# Reshaping a nanobody against CutA

The target was the divalent-cation tolerance protein CutA from Rhodospirillaceae.

Target sequence: MTQCLVYMTAASEDEALRLGRTLVEERLAACVNILGPIRSIFRWEGTLQEETEIAFLAKTDEARVDALTERVTALHSYECPCVVALPIQAGAPDFLAWISCQTALS

Starting nanobody, numbered sequentially along the chain: QVQLQESGGGLVQPGGSLRLSCAASGLTVDDYNMGWFRQAPGKEREFVAMIYRKGDGGDYADSVKGRFTISRDNGKNTVYLQMDSLKPEDTAVYYCAAGRALRGSVGSEKFYDSWGQGTQVTVSS

All structures and binding effects here were computed, and none was tested experimentally.

## CDR2 and the edge of CDR3

The first mutant, p.Tyr52Asn in the nanobody's CDR2, improved predicted binding. Tyr52 had hydrogen-bonded to CutA's Ser12 and rested against its Glu15 and Ser77. The smaller asparagine stayed against Ser77 and bonded to the backbone of target Leu75. Nearby, binder Lys54 settled onto target Ala74 and Leu75, and binder Asp59 gained a salt bridge to target Arg18, although the binder's Arg53 and Phe111 lost contacts. Removing the ring may have let the loop seat differently. This mutant became the incumbent, the design on which further substitutions were made.

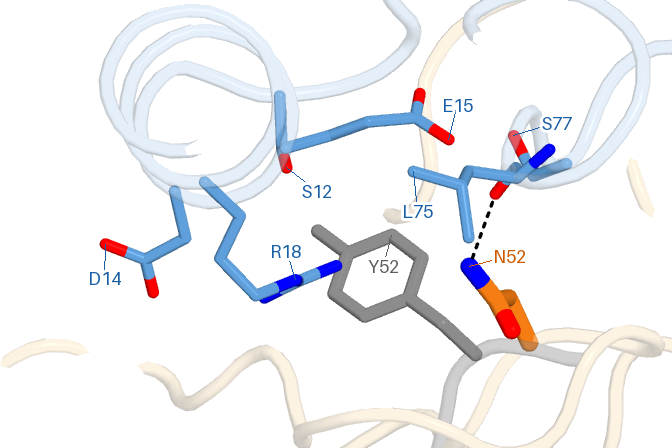
The p.Tyr52Asn site, with the old side chain gray, the new one orange, and target residues including Ser12, Leu75 and Ser77 blue. In every panel, a dashed line is a polar contact in that particular model; the description keeps to bonds found in a majority of the models.

Pairing p.Gly58Ala with p.Lys110Asn left predicted binding essentially unchanged, and neither was kept. Position 58 bonded to target Arg18 through its backbone, which alanine also supplied. In CDR3, both lysine and asparagine at 110 only grazed target Gln49 and Glu51.

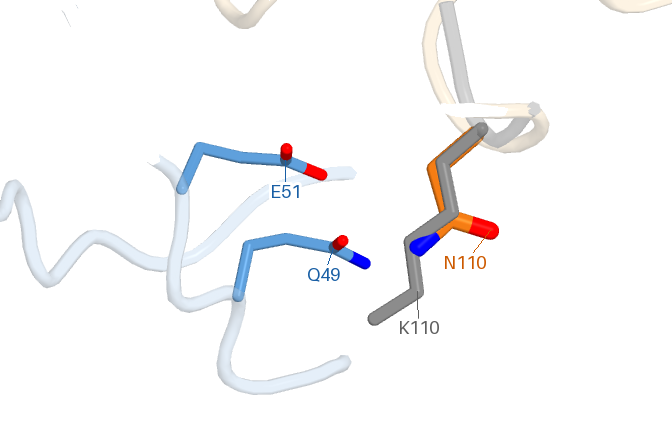
The p.Lys110Asn substitution beside target Gln49 and Glu51.

## CDR1 and the CDR3 loop

The mutant with p.Asn33Tyr and p.Ser105Trp was predicted to bind far more weakly. Asn33 had lain against target Ser77 and bonded to its backbone, while Ser105 had skimmed target Ala11, Glu51 and Thr52. Either new ring might have crowded the interface, but no reliable bound arrangement emerged to show this.

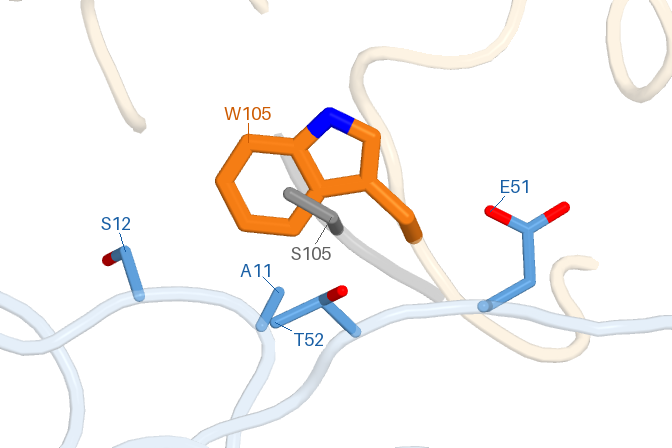
The p.Ser105Trp substitution near target Ala11, Glu51 and Thr52.

On its own, p.Lys110Asn made no appreciable difference to predicted binding. Both side chains stayed at the fringe of target Gln49 and Glu51, suggesting that the positive charge contributed little.

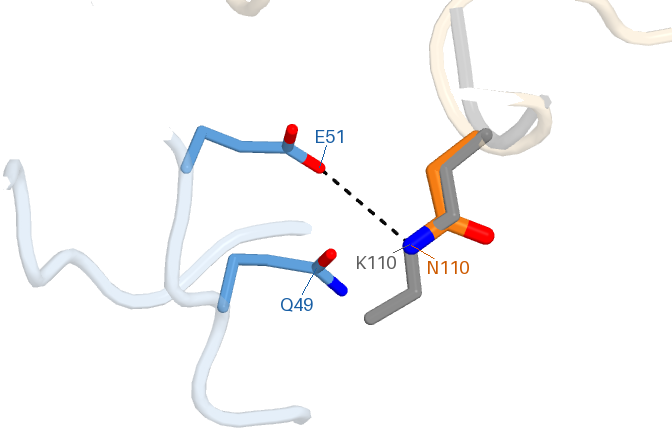
Target Gln49 and Glu51 alongside p.Lys110Asn.

Predicted binding was also unchanged by p.Leu102Val, so the incumbent stood. Leucine had touched target Cys80, whereas valine leaned on target Trp44, apparently an even trade of nonpolar contacts.

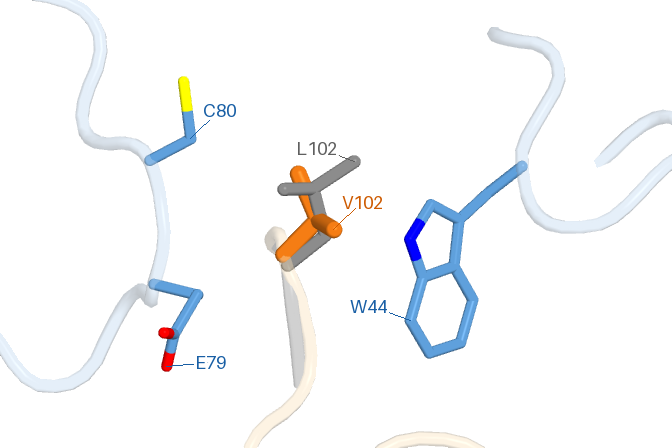
The p.Leu102Val substitution with target Trp44, Glu79 and Cys80.

With p.Asn33Leu, predicted binding fell sharply, and the nanobody could not be placed with confidence. Leucine is about the size of asparagine but lacks the amide that bonded to the backbone of target Ser77. That polar interaction was therefore probably important, and its loss could also explain the earlier tyrosine mutant.

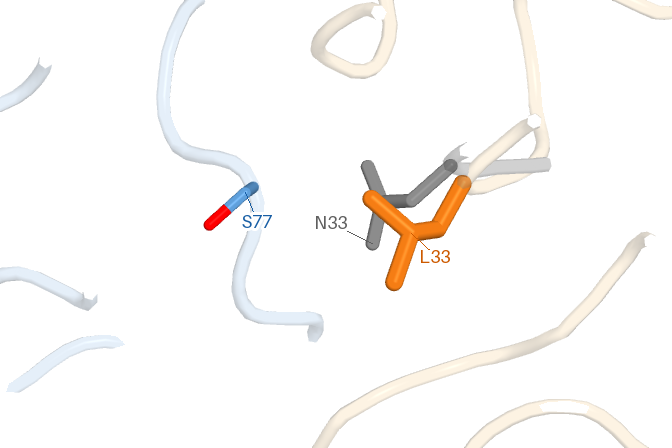
The p.Asn33Leu substitution next to target Ser77.

## CDR3 around target Tyr78 and Glu79

Combining p.Asn52Arg, p.Arg103Leu, p.Gly104Leu and p.Ser105Thr greatly reduced predicted binding. In the incumbent, Arg103 lay against target Phe42 and Tyr78 and formed a salt bridge with target Glu53, while the Gly104 backbone bonded to Tyr78. The mutant also gave up the Asn52 amide. Its modeled complex was too uncertain to single out a cause.

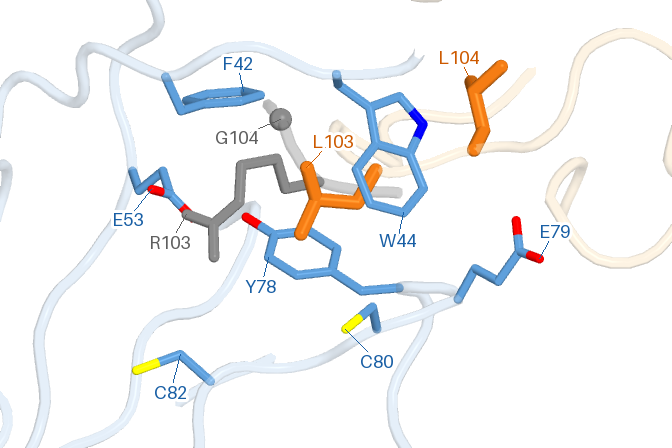
The p.Arg103Leu and p.Gly104Leu substitutions among target Phe42, Glu53 and Tyr78.

A mutant carrying p.Gly58Leu, p.Ala101Val, p.Ser108Gly and p.Lys110Gln was likewise predicted to bind much more weakly. The backbones of Gly58 and Ala101 had bonded to target Arg18 and Glu79, respectively, and Ser108 to target Glu51. Added bulk or the missing hydroxyl could have disturbed these bonds, though there was no dependable structure to check.

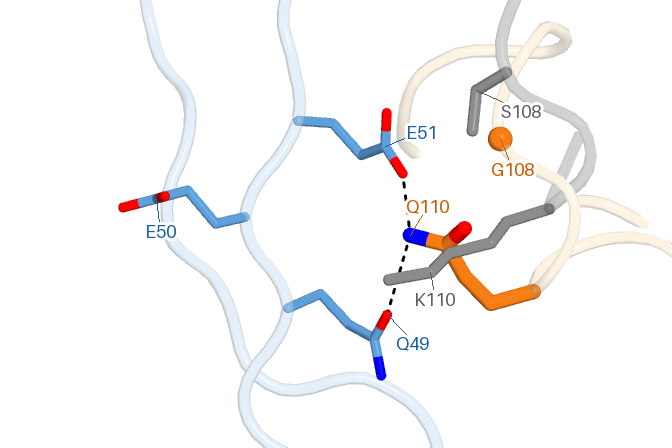
The p.Lys110Gln and p.Ser108Gly substitutions near target Gln49, Glu50 and Glu51.

The single substitution p.Arg103Gly left predicted binding about the same and was not retained. Glycine lost the salt bridge to target Glu53 and nearly all contact with target Phe42 and Tyr78. The contacts do not explain this tolerance, but evidently a well-connected side chain can be dispensable.

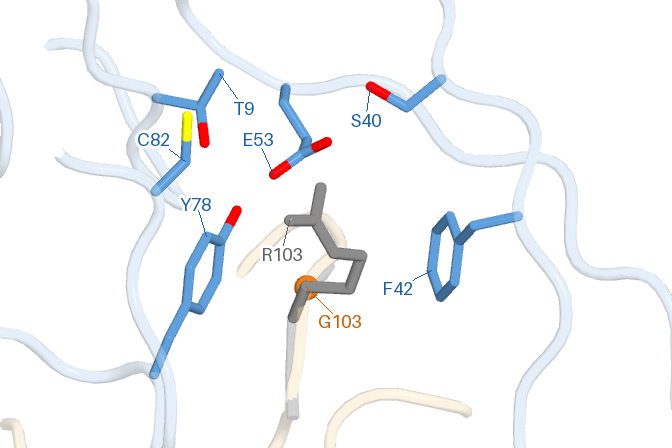
The p.Arg103Gly substitution facing target Phe42, Glu53 and Tyr78.

Together, p.Asn52Ser and p.Arg100Phe had little net effect on predicted binding. Serine lost the bond to target Leu75. Phenylalanine exchanged a salt bridge with target Glu79 for broader contact across target Ser77, Tyr78 and Glu79, and binder Arg53 regained bonds to the backbones of target Thr73 and His76. Gains and losses may have cancelled.

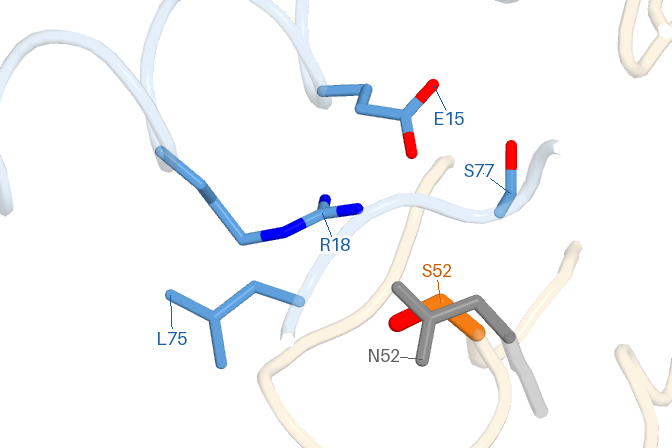
The p.Asn52Ser substitution with target Arg18, Leu75 and Ser77.

The pair p.Arg103Lys and p.Gly104Arg reduced predicted binding severely, leaving no trustworthy complex. Because position 103 had tolerated losing its side chain, suspicion fell on 104. Both mutants that replaced Gly104 fared badly, perhaps because its backbone bond to target Tyr78 needs glycine's small size or flexibility.

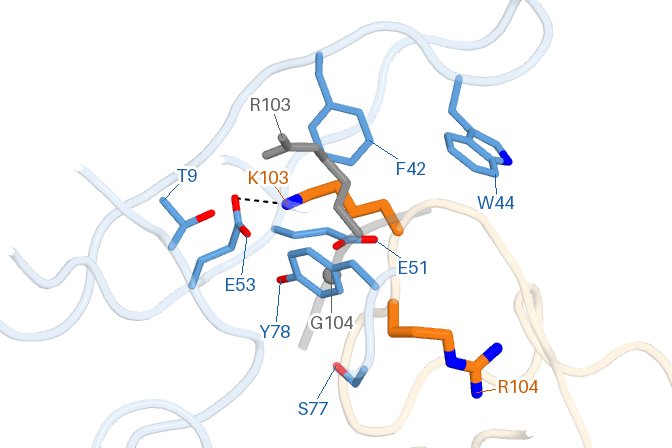
The p.Gly104Arg and p.Arg103Lys substitutions amid target Phe42, Trp44, Glu53 and Tyr78.

## CDR2 and the target's helices

With p.Gly55Thr and p.Leu102Val, the nanobody was predicted to bind more tightly, and both entered the incumbent. Gly55 had made no lasting contact, but threonine reached target Leu75, while Val102 again swapped target Cys80 for Trp44. Binder Asn52 also gained a bond to target Glu15, and binder Asp59 met target Asp14. Since valine alone had been neutral, Thr55 probably made the difference, possibly by offering its methyl group to the nonpolar leucine.

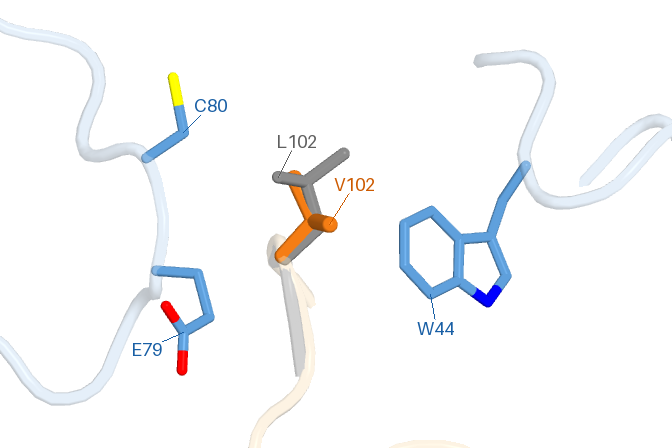
Target Trp44, Glu79 and Cys80 around p.Leu102Val.

Introducing p.Asn52Tyr, p.Gly58Thr, p.Val102Ile and p.Arg103Gly caused a large drop in predicted binding. Thr58 and Ile102 preserved their predecessors' contacts, and Gly103 shed most of arginine's. Tyrosine bonded to target Ser12 and Arg18 but gave up the Leu75 backbone, and binder Lys54 left target Ala74 and Leu75. This partial reversal of the first mutant made Tyr52 a plausible but unproven cause.

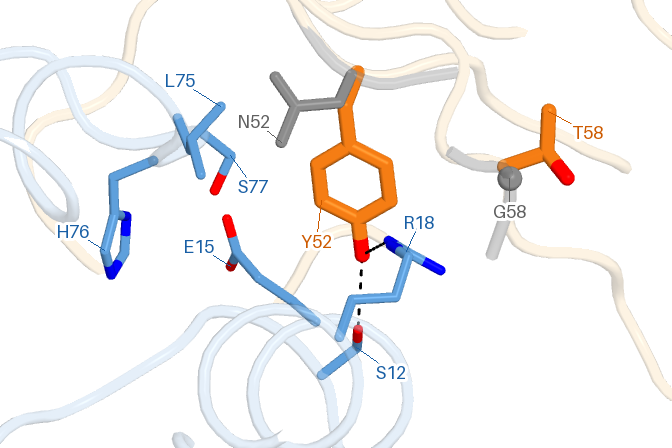
The p.Asn52Tyr and p.Gly58Thr substitutions near target Ser12, Glu15, Arg18 and Leu75.

The combination of p.Met50His, p.Asn52Ser, p.Arg103Leu and p.Ser108Asn reduced predicted binding. His50 lost methionine's faint contact with target Ser77, and Ser52 lacked the bonds to target Glu15 and Leu75. Leu103 still covered target Phe42 and Tyr78 but could form no salt bridge, while Asn108 kept the bond to target Glu51. Binder Asp59 and Tyr60 also disengaged from target Asp14, so several losses may have added up.

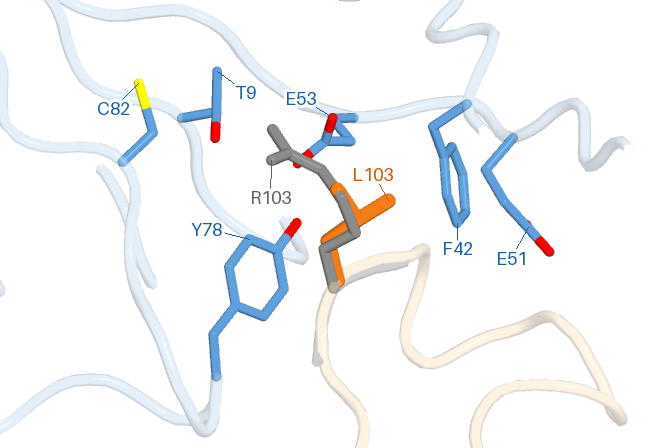
The p.Arg103Leu substitution against target Phe42, Glu51, Glu53 and Tyr78.

## The far end of CDR3

On this incumbent, p.Lys110Asn again left predicted binding unchanged and was set aside. A hydrogen bond to target Gln49 gave way to one with target Glu51, seemingly of similar value.

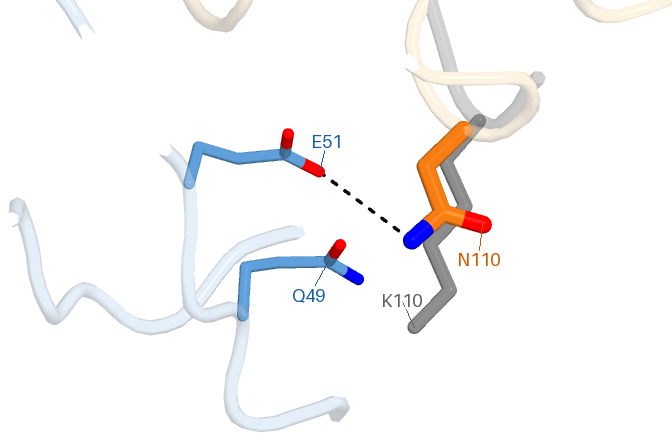
The p.Lys110Asn site with target Gln49 and Glu51.

The neighboring substitution p.Phe111Met was predicted to weaken binding. The ring had rested on target Ala11 and Tyr78, whereas methionine found no steady partner, and contacts with target Asp14 were lost elsewhere. Hydrophobicity alone appeared insufficient, perhaps because a flat, rigid ring fits this surface better than a flexible chain.

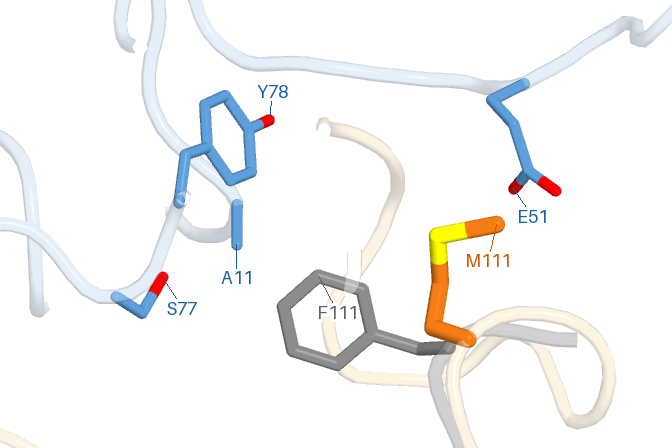
The p.Phe111Met substitution near target Ala11, Ser77 and Tyr78.

## Across CDR2 and CDR3

Bringing together p.Gly57Ala, p.Gly58Ala, p.Arg103Gly and p.Lys110Asn improved predicted binding, and all four were carried forward. Ala57 pressed against target Arg18, which glycine had only brushed, and Ala58 kept its backbone bond to that residue. Asn110 switched from target Gln49 to Glu51. Gly103 surrendered most of arginine's contacts, and binder Asn52, Arg53 and Lys54 also lost interactions. The other three substitutions had been neutral before, which hints at a role for Ala57, but it was never tested alone.

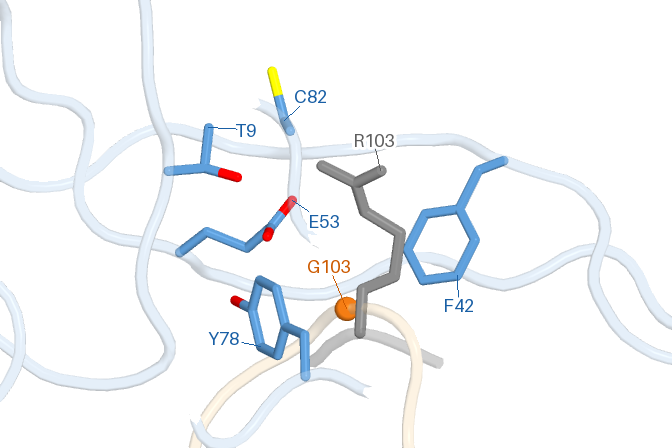
Target Thr9, Phe42, Glu53 and Tyr78 around p.Arg103Gly.

The mutant with p.Asn52Leu and p.Ala101Leu was predicted to bind far more weakly. Leu52 touched target Ser77 but could not replace the hydrogen bond to target Leu75. Leu101 kept the backbone pairing with target Glu79 and added contact with target Ser77 and Tyr78. The lost bond or the extra bulk could have outweighed this new packing.

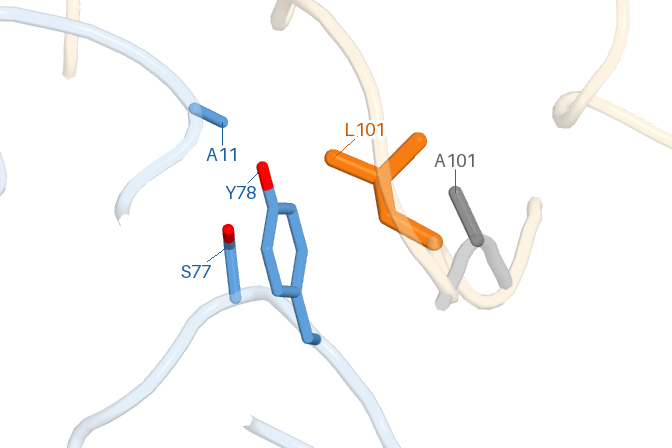
The p.Ala101Leu substitution beside target Ala11, Ser77 and Tyr78.

## The whole interface

The best design carried p.Tyr52Asn, p.Gly55Thr, p.Gly57Ala, p.Gly58Ala, p.Leu102Val, p.Arg103Gly and p.Lys110Asn. Its predicted binding was greatly improved over the start, with moderate confidence in the modeled interface.

Final sequence: QVQLQESGGGLVQPGGSLRLSCAASGLTVDDYNMGWFRQAPGKEREFVAMINRKTDAADYADSVKGRFTISRDNGKNTVYLQMDSLKPEDTAVYYCAAGRAVGGSVGSENFYDSWGQGTQVTVSS

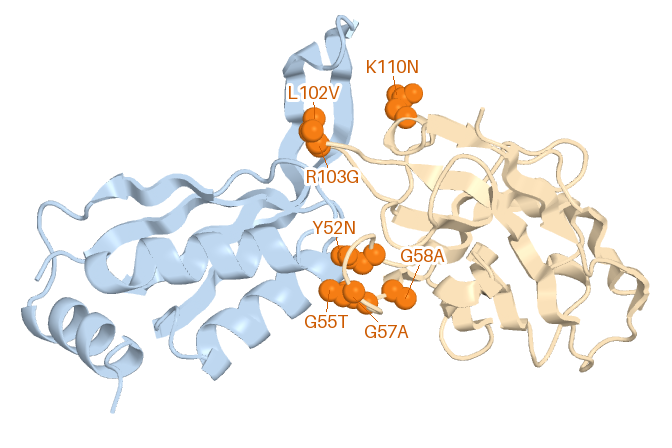
The final complex, with CutA pale blue, the nanobody pale orange, and side chains that differ from the start as orange spheres.

The predictions favor a binder that meets CutA's exposed backbone with compact polar groups: Asn33 at target Ser77 and, less strictly, Asn52 at target Leu75. The favored design also uses its own backbone, with Ala101, Gly104, Ser105 and Val106 bonding to target Glu79, Tyr78, Thr52 and Ala11, respectively.

For packing, the predictions favor the Phe111 ring on target Ala11 and Tyr78, and probably small side chains at binder positions 55 and 57 against target Leu75 and Arg18. Binder position 102 accepts leucine or valine, and neither 103 nor 110 needs a positive charge. The clearest things to avoid are leucine at 33, tyrosine at 52 and methionine at 111. Other large residues at 52, and added bulk at 101 or 104, also look unfavorable, though that evidence comes only from combined substitutions.